Substitutions in a minibinder against a DUF4065 domain-containing protein

The target was a DUF4065 domain-containing protein from Bifidobacterium.

Target sequence: MMCGALDVADYILQEKGRLTAFQLQKLLYYCKAWSLVWGNAPVFGEPIAAWGDGPVVYDVYKRHAHQYSVIADDIHGDRDKVPADYMPLLDGVLSSYGRMGGDDLRDLTHAEEPWKDAYNGNNGLKAATISDESMHDYYSRLMNSDETTRRNHHVPHFTVRPVVDINEKDFEWLTSQL

Starting minibinder sequence: SEFTPEKAKERRLQAILQVLKEVLASGDDTDENITRLTKKYAAEFHVPFKDADVEATFKVWKKLKKLREAAAQ

Co-folded model of the target and the binder:
């Protein structure tokens, strides 16, 4: 079960304290992106827009618009709605990206295909959506890359991995295709 | 459209299927070849490659091999 982006934002802000608006939005982005890879399902369903300064979750942006910095009280989310089995994912994202400045995070997202393809393919209109599939495909490829590339892109080191299970029905399907 | 656990599993099964097809066609079921093919097809089907995916592929191959040996008796 997914929670909302406001609930993940509450989690982030309670763990990190005050952040800049840029930091919060990019951490939200990476939480969603890596949840698609790590859990094969997004931690929140709200869409991510490709704005000129990088990915933005508009439903969270509305809570902090015109503010340079953000605290949990500005967001009014509920971190207790975040599924407990997704918390190791969120902690990994915070560990990898949480000390980076907002400008560095923006530059990182600008260098990566999901934002670039959505933003450039839409002639710079801020309403362009970064699709779940584009995030899943790119960050899966990044996870599969060599150590130097993973390090340069700040790929999180997750301490808990999802179980890969091939049940009897899956095996029967595989044999039927051979 | 929404990326789902069902889509992710389908891609994983397709990747495993291609590994099995190539191993059967070549006869090369060495650990090195199965690992190489698992990585190859994970990339092709956009499946994040993890050590657990290699182990799952080995388990499927061993089960298939046993079934084929039993059917040949």
């Amino acid at each position: 079960m997914m929670c909302g982006a406001l609930d993940v934002a509450d989690y982030i802000l309670q763990e990190k304290g005050r952040l800049t608006a840029f930091q919060l939005q990019k951490l939200l982005y990476y939480c969603k992106a890596w949840s698609l890879v790590w859990g094969n399902a997004p931690v929140f369903g709200e869409p991510i827009a490709a704005w000129g300064d990088g990915p933005v979750v508009y439903d969270v942006y509305k809570r902090h618009a015109h503010q340079y910095s953000v605290i949990a009280d500005d967001i009014h989310g509920d971190r207790d709605k975040v599924p407990a089995d997704y918390m190791p994912l969120l902690d990994g994202v915070l560990s990898s990206y949480g000390r980076m400045g907002g400008d560095d995070l923006r530059d990182l997202t600008h260098a990566e295909e999901p934002w670039k393809d959505a933003y450039n393919g839409n002639n710079g209109l801020k309403a362009a959506t970064i699709s779940d599939e584009s995030m899943h495909d790119y960050y899966s490829r990044l996870m599969n890359s060599d150590e130097t590339t993973r390090r340069n892109h700040h790929v999180p080191h997750f301490t808990v991995r999802p179980v890969v299970d091939i049940n009897e029905k899956d095996f029967e399907w595989l044999t039927s295709q051979l | 459209s929404e990326f789902t656990p069902e889509k992710a599993k389908e891609r994983r099964l397709q990747a495993i299927l291609q590994v099995l097809k190539e191993v059967l066609a070549s006869g090369d079921d060495t650990d090195e070849n199965i690992t190489r093919l698992t990585k190859k097809y994970a990339a092709e089907f956009h499946v994040p490659f993890k050590d657990a995916d290699v182990e799952a592929t080995f388990k499927v191959w061993k089960k298939l091999k046993k079934l084929r040996e039993a059917a040949a008796q």

All structures and outcomes described here were computed, not measured.

1. The starting design was the first template, and it received R11Y/F49L. Binder R11, in helix 1, formed salt bridges with target E133 and D137 and a hydrogen bond to H136. Loop residue F49 lay against target N144 and made a backbone hydrogen bond with it. The substitutions weakened predicted binding. Y11 only grazed E133, as L49 did N144. Removing a positive charge from between acidic side chains was a plausible cost, though inseparable from the loop change.

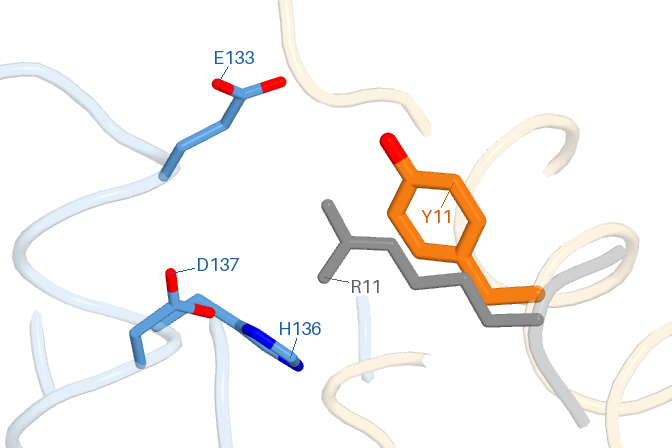
R11Y beside target E133, H136 and D137, with the old side chain in gray, the new one in orange and target residues in blue. Dashes in these pictures mark polar contacts in a single prediction; the text goes by what most predictions agree on, which may be fewer bonds.

2. A8R/F49N replaced an alanine resting on target N40 and the phenylalanine at target N144. Compared with the template, the variant was predicted to bind worse. R8 hydrogen-bonded to the N40 backbone and reached target A41, while N49 bonded to target R161. However, binder positions 47 and 49 lost their backbone bonds to N144, and P48 left target S140. The new polar contacts apparently did not compensate for unseating this loop.

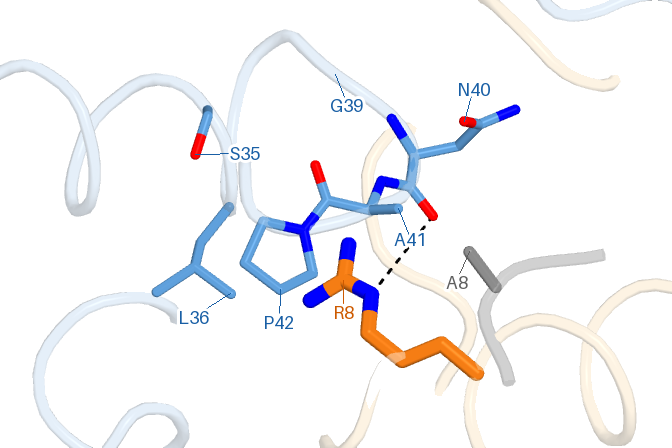
A8R with target L36, N40, A41 and their neighbors.

3. F3I/P48A/F49G altered binder loop residues that touched target L36 and H136 (F3), V37 and S140 (P48), and N144 (F49). The variant was expected to bind less strongly. I3 exchanged H136 for target D132 and E133, A48 kept only V37, and G49 had no lasting partner. Binder V47 again lost its bond to N144. Removing proline and adding glycine may have made the loop too flexible.

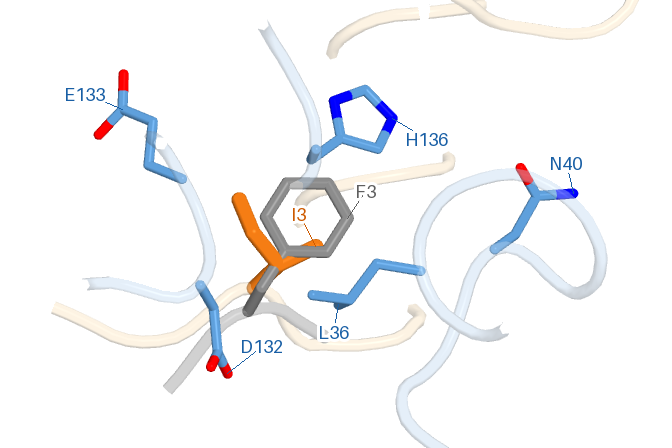
F3I among target L36, N40, D132, E133 and H136.

4. F3I/K63R changed the phenylalanine on target L36 and H136, and a helix 3 lysine that paired with target E168 and leaned on F171. The computed effect on binding was unfavorable. R63 preserved the lysine's contacts, whereas I3 shifted to target D132 and E133. The backbone bonds from binder V47 and F49 to target N144 disappeared although neither residue had been changed, suggesting that the binder sat differently.

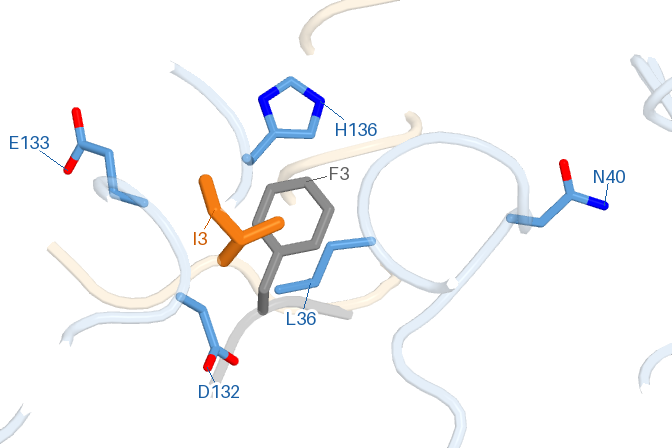
Binder position 3 as phenylalanine and isoleucine, near target L36, D132, E133 and H136.

5. Before A8E/H46Y/V47Q, binder A8 touched target N40, H46 lay on target D137, and V47 made a backbone hydrogen bond with target N144. Predicted binding was weakened relative to the template. E8 hydrogen-bonded to target H136 and Y46 stayed on D137, but Q47 scarcely reached N144 and binder P48 came off target S140. Loop displacement was again a possible cause, as was the added negative charge near an acidic target helix.

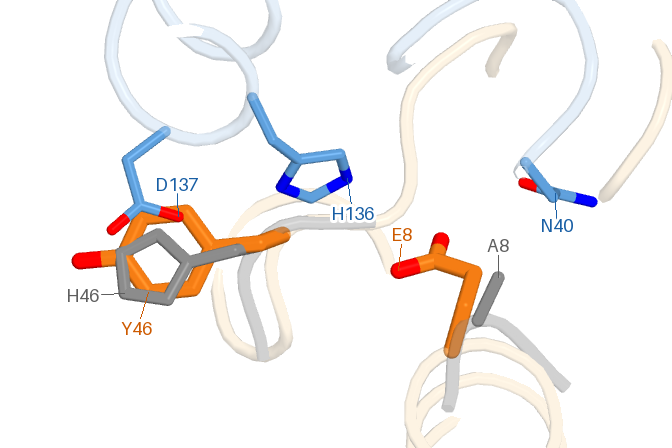
H46Y and A8E with target N40, H136 and D137.

6. F3I/Q14E/K63R repeated the substitutions of step 4, at the contacts with target L36, H136, E168 and F171, and added one at a glutamine that grazed target W173. The combination lowered predicted affinity. E14 remained marginal, R63 kept the salt bridge, and I3 met target D132, E133 and H136. Binder E2 came close to the like-charged D132, and F49 no longer rested on target N144. Position 3 seemed the likeliest source of the loss, but F3I was never tested alone.

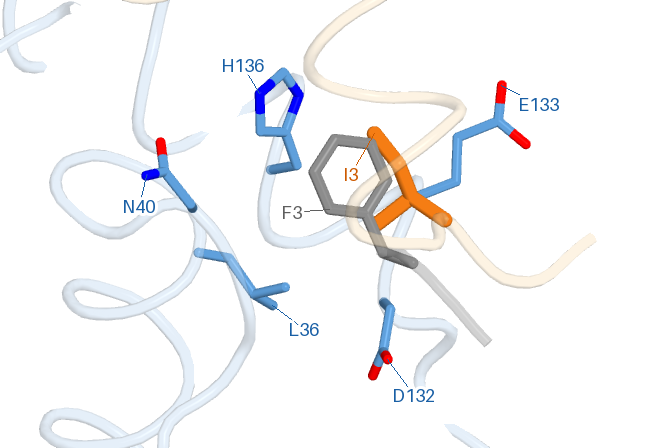
F3I shown against target L36, N40, D132, E133 and H136.

7. R11Q/K21Y replaced the arginine engaging target E133, H136 and D137, and a lysine at the fringe of target Q177 and L178. Its modelled binding was judged worse than the template's. Y21 hydrogen-bonded to the Q177 backbone and lay on L178, but Q11 only brushed H136 and D137. Together with step 1, this suggested that a neutral polar side chain could not replace arginine at this acidic patch.

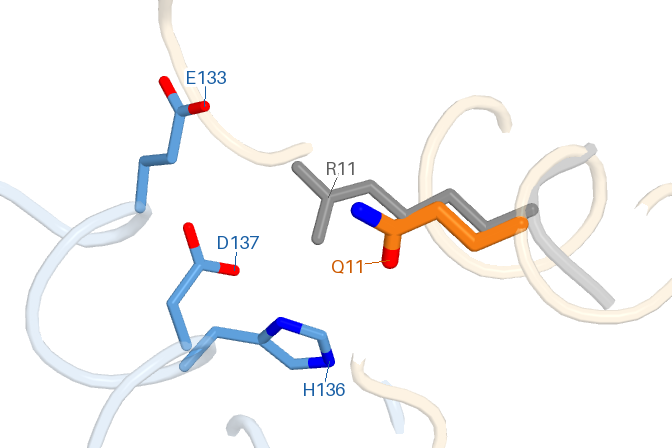
R11Q beside target E133, H136 and D137.

8. G27E/A52D/A72K placed charges at binder positions of which only A52, against target V164, had a steady contact. The variant was expected to bind about as strongly as the template and was not carried forward. D52 still touched V164, while E27 and K72 found no stable partners, consistent with an essentially unchanged interface.

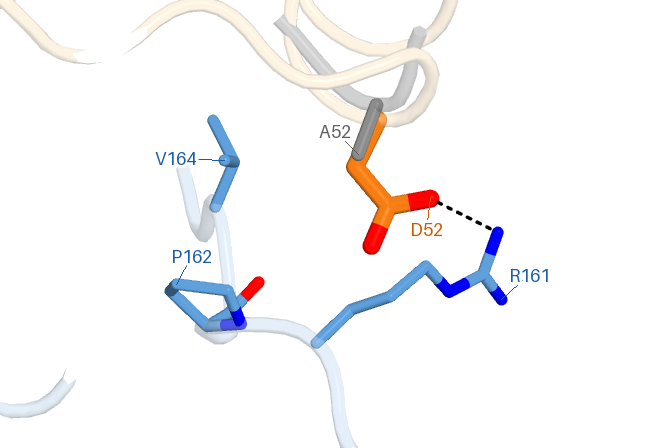
A52D near target R161, P162 and V164.

9. A8T/R11Y/K63V replaced the alanine on target N40, the arginine paired with target E133 and D137, and the lysine paired with target E168. The predicted effect on binding was strongly unfavorable. The variant could not be placed reliably on the target, so its contacts were unknown. R11Y had accompanied a smaller loss in step 1, and removing positive charges from separate acidic sites at once may have compounded the damage.

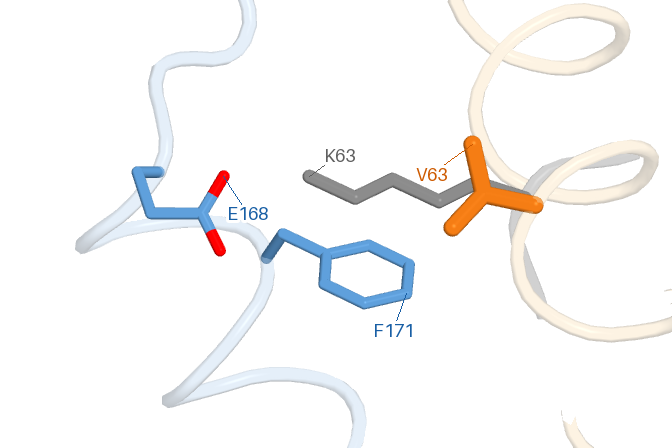
K63V near target E168 and F171, with the variant superimposed on the template's pose.

10. A43D/E55D, still made on the starting design, changed residues in binder helices 2 and 3 that had no persistent target contact. Predicted binding improved, and the variant became the template. D43 just reached target N144, and D55 had no steady partner. Binder F3 gained contact with target D132, while A52 left target V164. These small shifts did not explain the gain.

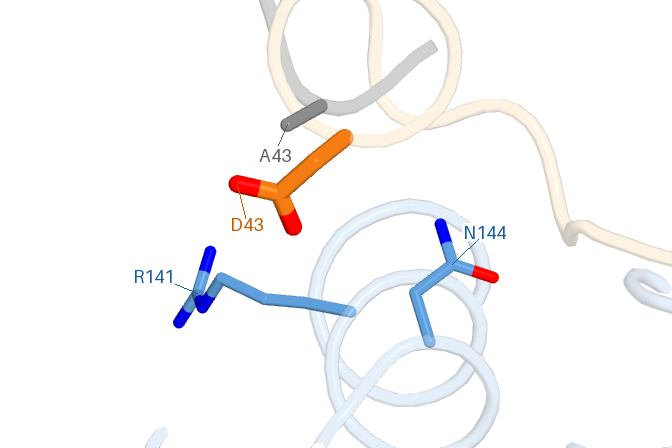
A43D with target R141 and N144.

11. L17I/L20W/V47E changed binder L17, which lay among target W173, L174, Q177 and L178, and L20, which touched L174 and L178, along with the valine bonded to target N144. The substitutions greatly weakened predicted binding, and no dependable model of the complex emerged. A β-branched isoleucine and a bulky tryptophan may have fitted poorly against this hydrophobic target helix, although the new charge in the loop could also have been responsible.

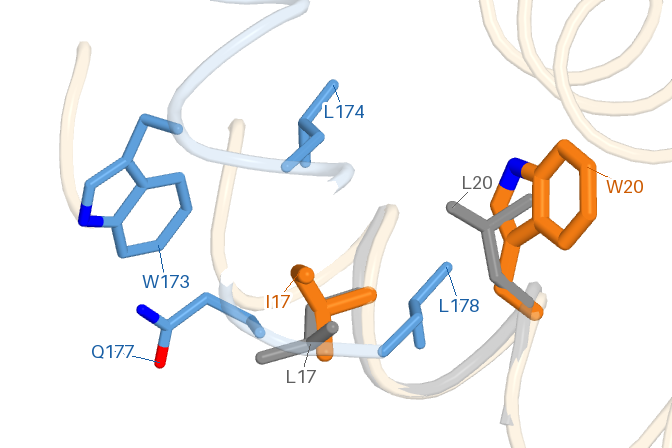
L17I and L20W against target W173, L174, Q177 and L178.

12. F3R/D43N/F49H replaced the phenylalanine now lying on target D132, E133 and H136, as well as D43 and F49, which met target N144 lightly and closely, respectively. Against the template, computed binding was judged far worse. The binder's position was too uncertain for contacts to be assigned. Arginine might have seemed suited to the nearby acids, but exchanging both phenylalanines for polar residues probably sacrificed useful nonpolar packing.

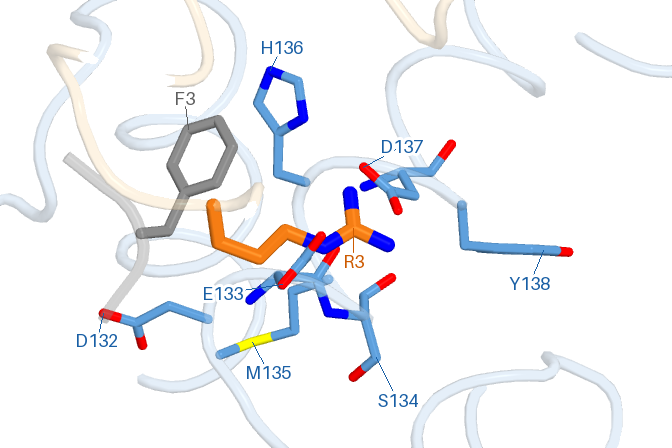
F3R beside target residues D132 to Y138, with the variant superimposed on the template's pose.

13. F3H/D53L/K63Y changed the same F3 on target D132, E133 and H136, an aspartate grazing target V164, and the lysine at target E168 and F171. The variant was predicted to bind less strongly. H3 touched target L36, D132 and H136, L53 remained peripheral, and Y63 kept F171 but lacked the salt bridge. That loss, or the more polar residue at position 3, may have outweighed new contacts from binder F49 to target V37, W38 and P162.

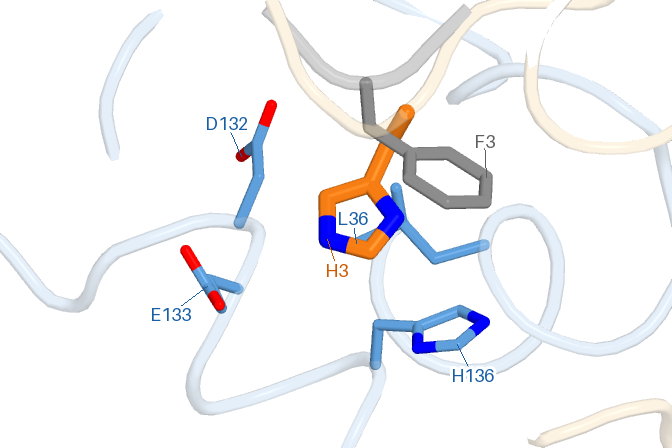
F3H among target L36, D132, E133 and H136.

14. F3M/L24I/K50F replaced binder F3 on target D132, E133 and H136, L24 on target L178, and a loop lysine that only skimmed target W38 and P162. The computed effect on binding was favorable, and all three substitutions entered the template. M3 and I24 kept their predecessors' partners, whereas F50 settled against target V37, W38, M143 and P162. Binder K39 also reached target N144. Covering this hydrophobic patch with an aromatic ring was a plausible explanation, though no variant isolated K50F.

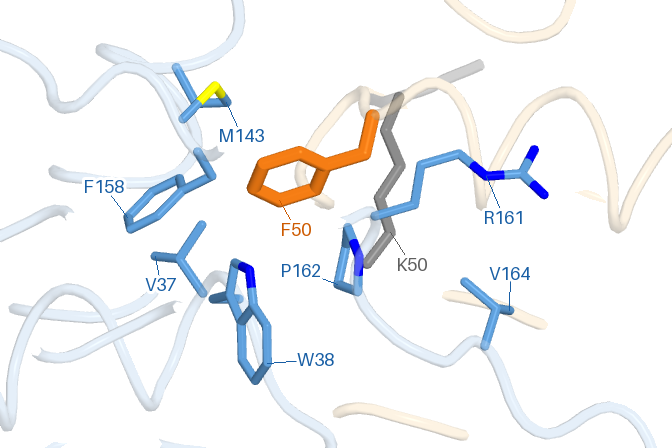
K50F with target V37, W38, M143, F158, P162 and nearby residues.

15. A52S/D53F altered neighbors in binder helix 3, where A52 now rested on target P162 and D53 hardly reached target V164. Modelled binding improved relative to the template, and the pair was carried forward. S52 lay against target R161 and hydrogen-bonded to the P162 backbone, while F53 packed against V164. A small hydroxyl group suits an exposed backbone carbonyl, and a phenyl ring suits valine better than a carboxylate does, so either or both may have helped.

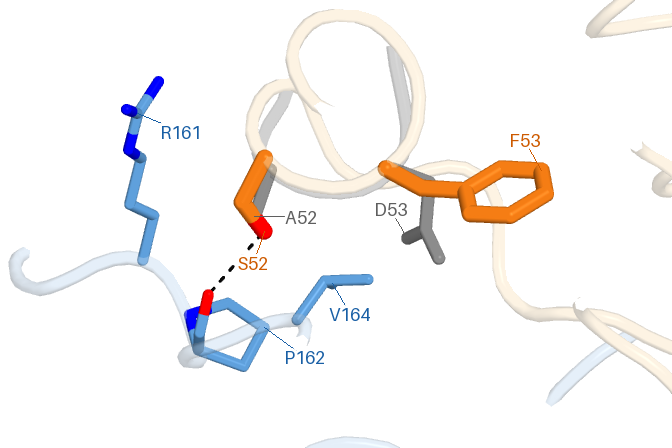
A52S and D53F beside target R161, P162 and V164.

16. M3N/V47Y replaced the methionine on target D132, E133 and H136 and the valine with a backbone bond to target N144. The pair sharply reduced predicted affinity. Y47 retained that bond, but N3 had no lasting contact, and binder F50 lost touch with target F158. Asparagine was probably too short and polar to cover the surface that methionine had, and the large tyrosine may have disturbed the loop.

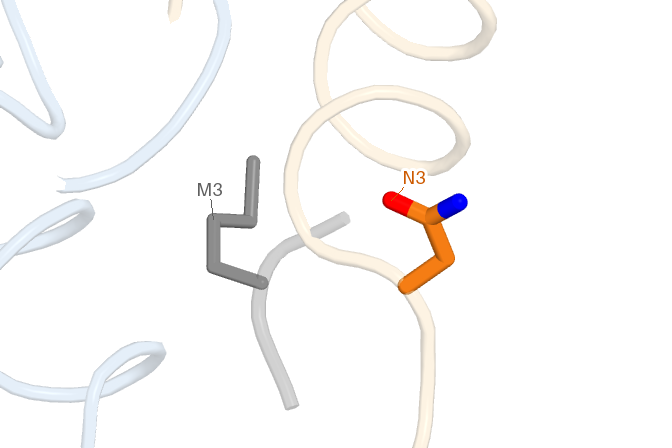
M3N, with the template superimposed on the variant's pose and no target residue near enough to be drawn.

17. D51V/S52G changed an aspartate that brushed target R161 and the serine that engaged R161 and the target P162 backbone. The variant's predicted binding was far worse than the template's. V51 made no steady contact, and G52 merely grazed target V164. Binder F50 moved off target V37 and F158 onto R161, and D55 lost a salt bridge with R161. Glycine lacks serine's hydroxyl, and both new residues tend to disfavor helices, so this part of helix 3 may have loosened and shifted the adjoining loop.

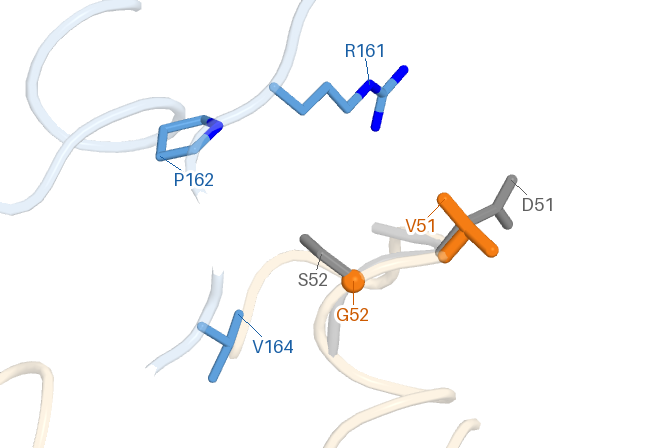
S52G and D51V near target R161, P162 and V164.

The best design overall came from step 15 and carried F3M/L24I/A43D/K50F/A52S/D53F/E55D. It was predicted to bind far better than the starting design, and its interface was modelled with confidence.

Final sequence: SEMTPEKAKERRLQAILQVLKEVIASGDDTDENITRLTKKYADEFHVPFFDSFVDATFKVWKKLKKLREAAAQ

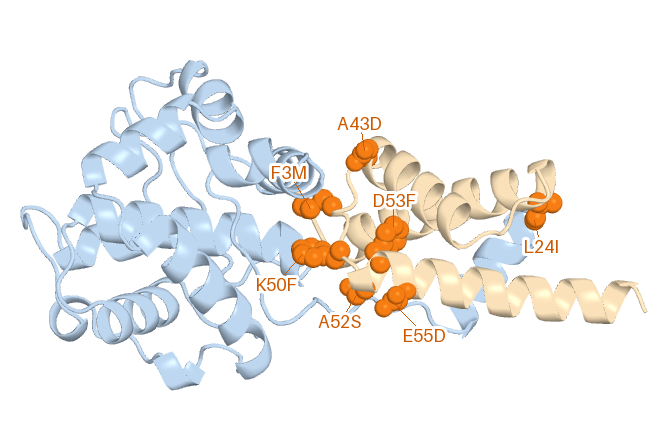
The final complex, with the target in pale blue, the binder in pale orange and side chains that differ from the start as orange spheres.

The predictions favored a binder that combined hydrophobic coverage with positive charge at the target's acidic sites. Aliphatic binder residues L13, I16, L17, L20, I24, V60, L64 and L67 covered the target surface formed by I166, F171, W173, L174 and L178. Binder R11 paired with target E133 and D137, K7 with E133, K9 with D170 and K63 with E168. At binder position 3, the preferred designs had phenylalanine or methionine against target H136.

In the binder's middle region, the predictions favored keeping V47, P48 and F49, which seated the loop on target V37, S140 and N144, with binder K39 and D43 also hydrogen-bonding to N144. They favored designs with aromatic rings at binder position 50, against target V37, W38, M143, F158 and P162, and at 53, against V164. Alongside these, binder S52 bonded to the P162 backbone and D55 paired with target R161.

The changes to avoid, on these predictions, were neutral residues at binder position 11 or 63, polar or β-branched residues at 3, reshaped side chains at 17 and 20, replacements at 47 to 49, and valine at 51 with glycine at 52. Because every step combined substitutions, each of these preferences remained an inference from the variants as a group.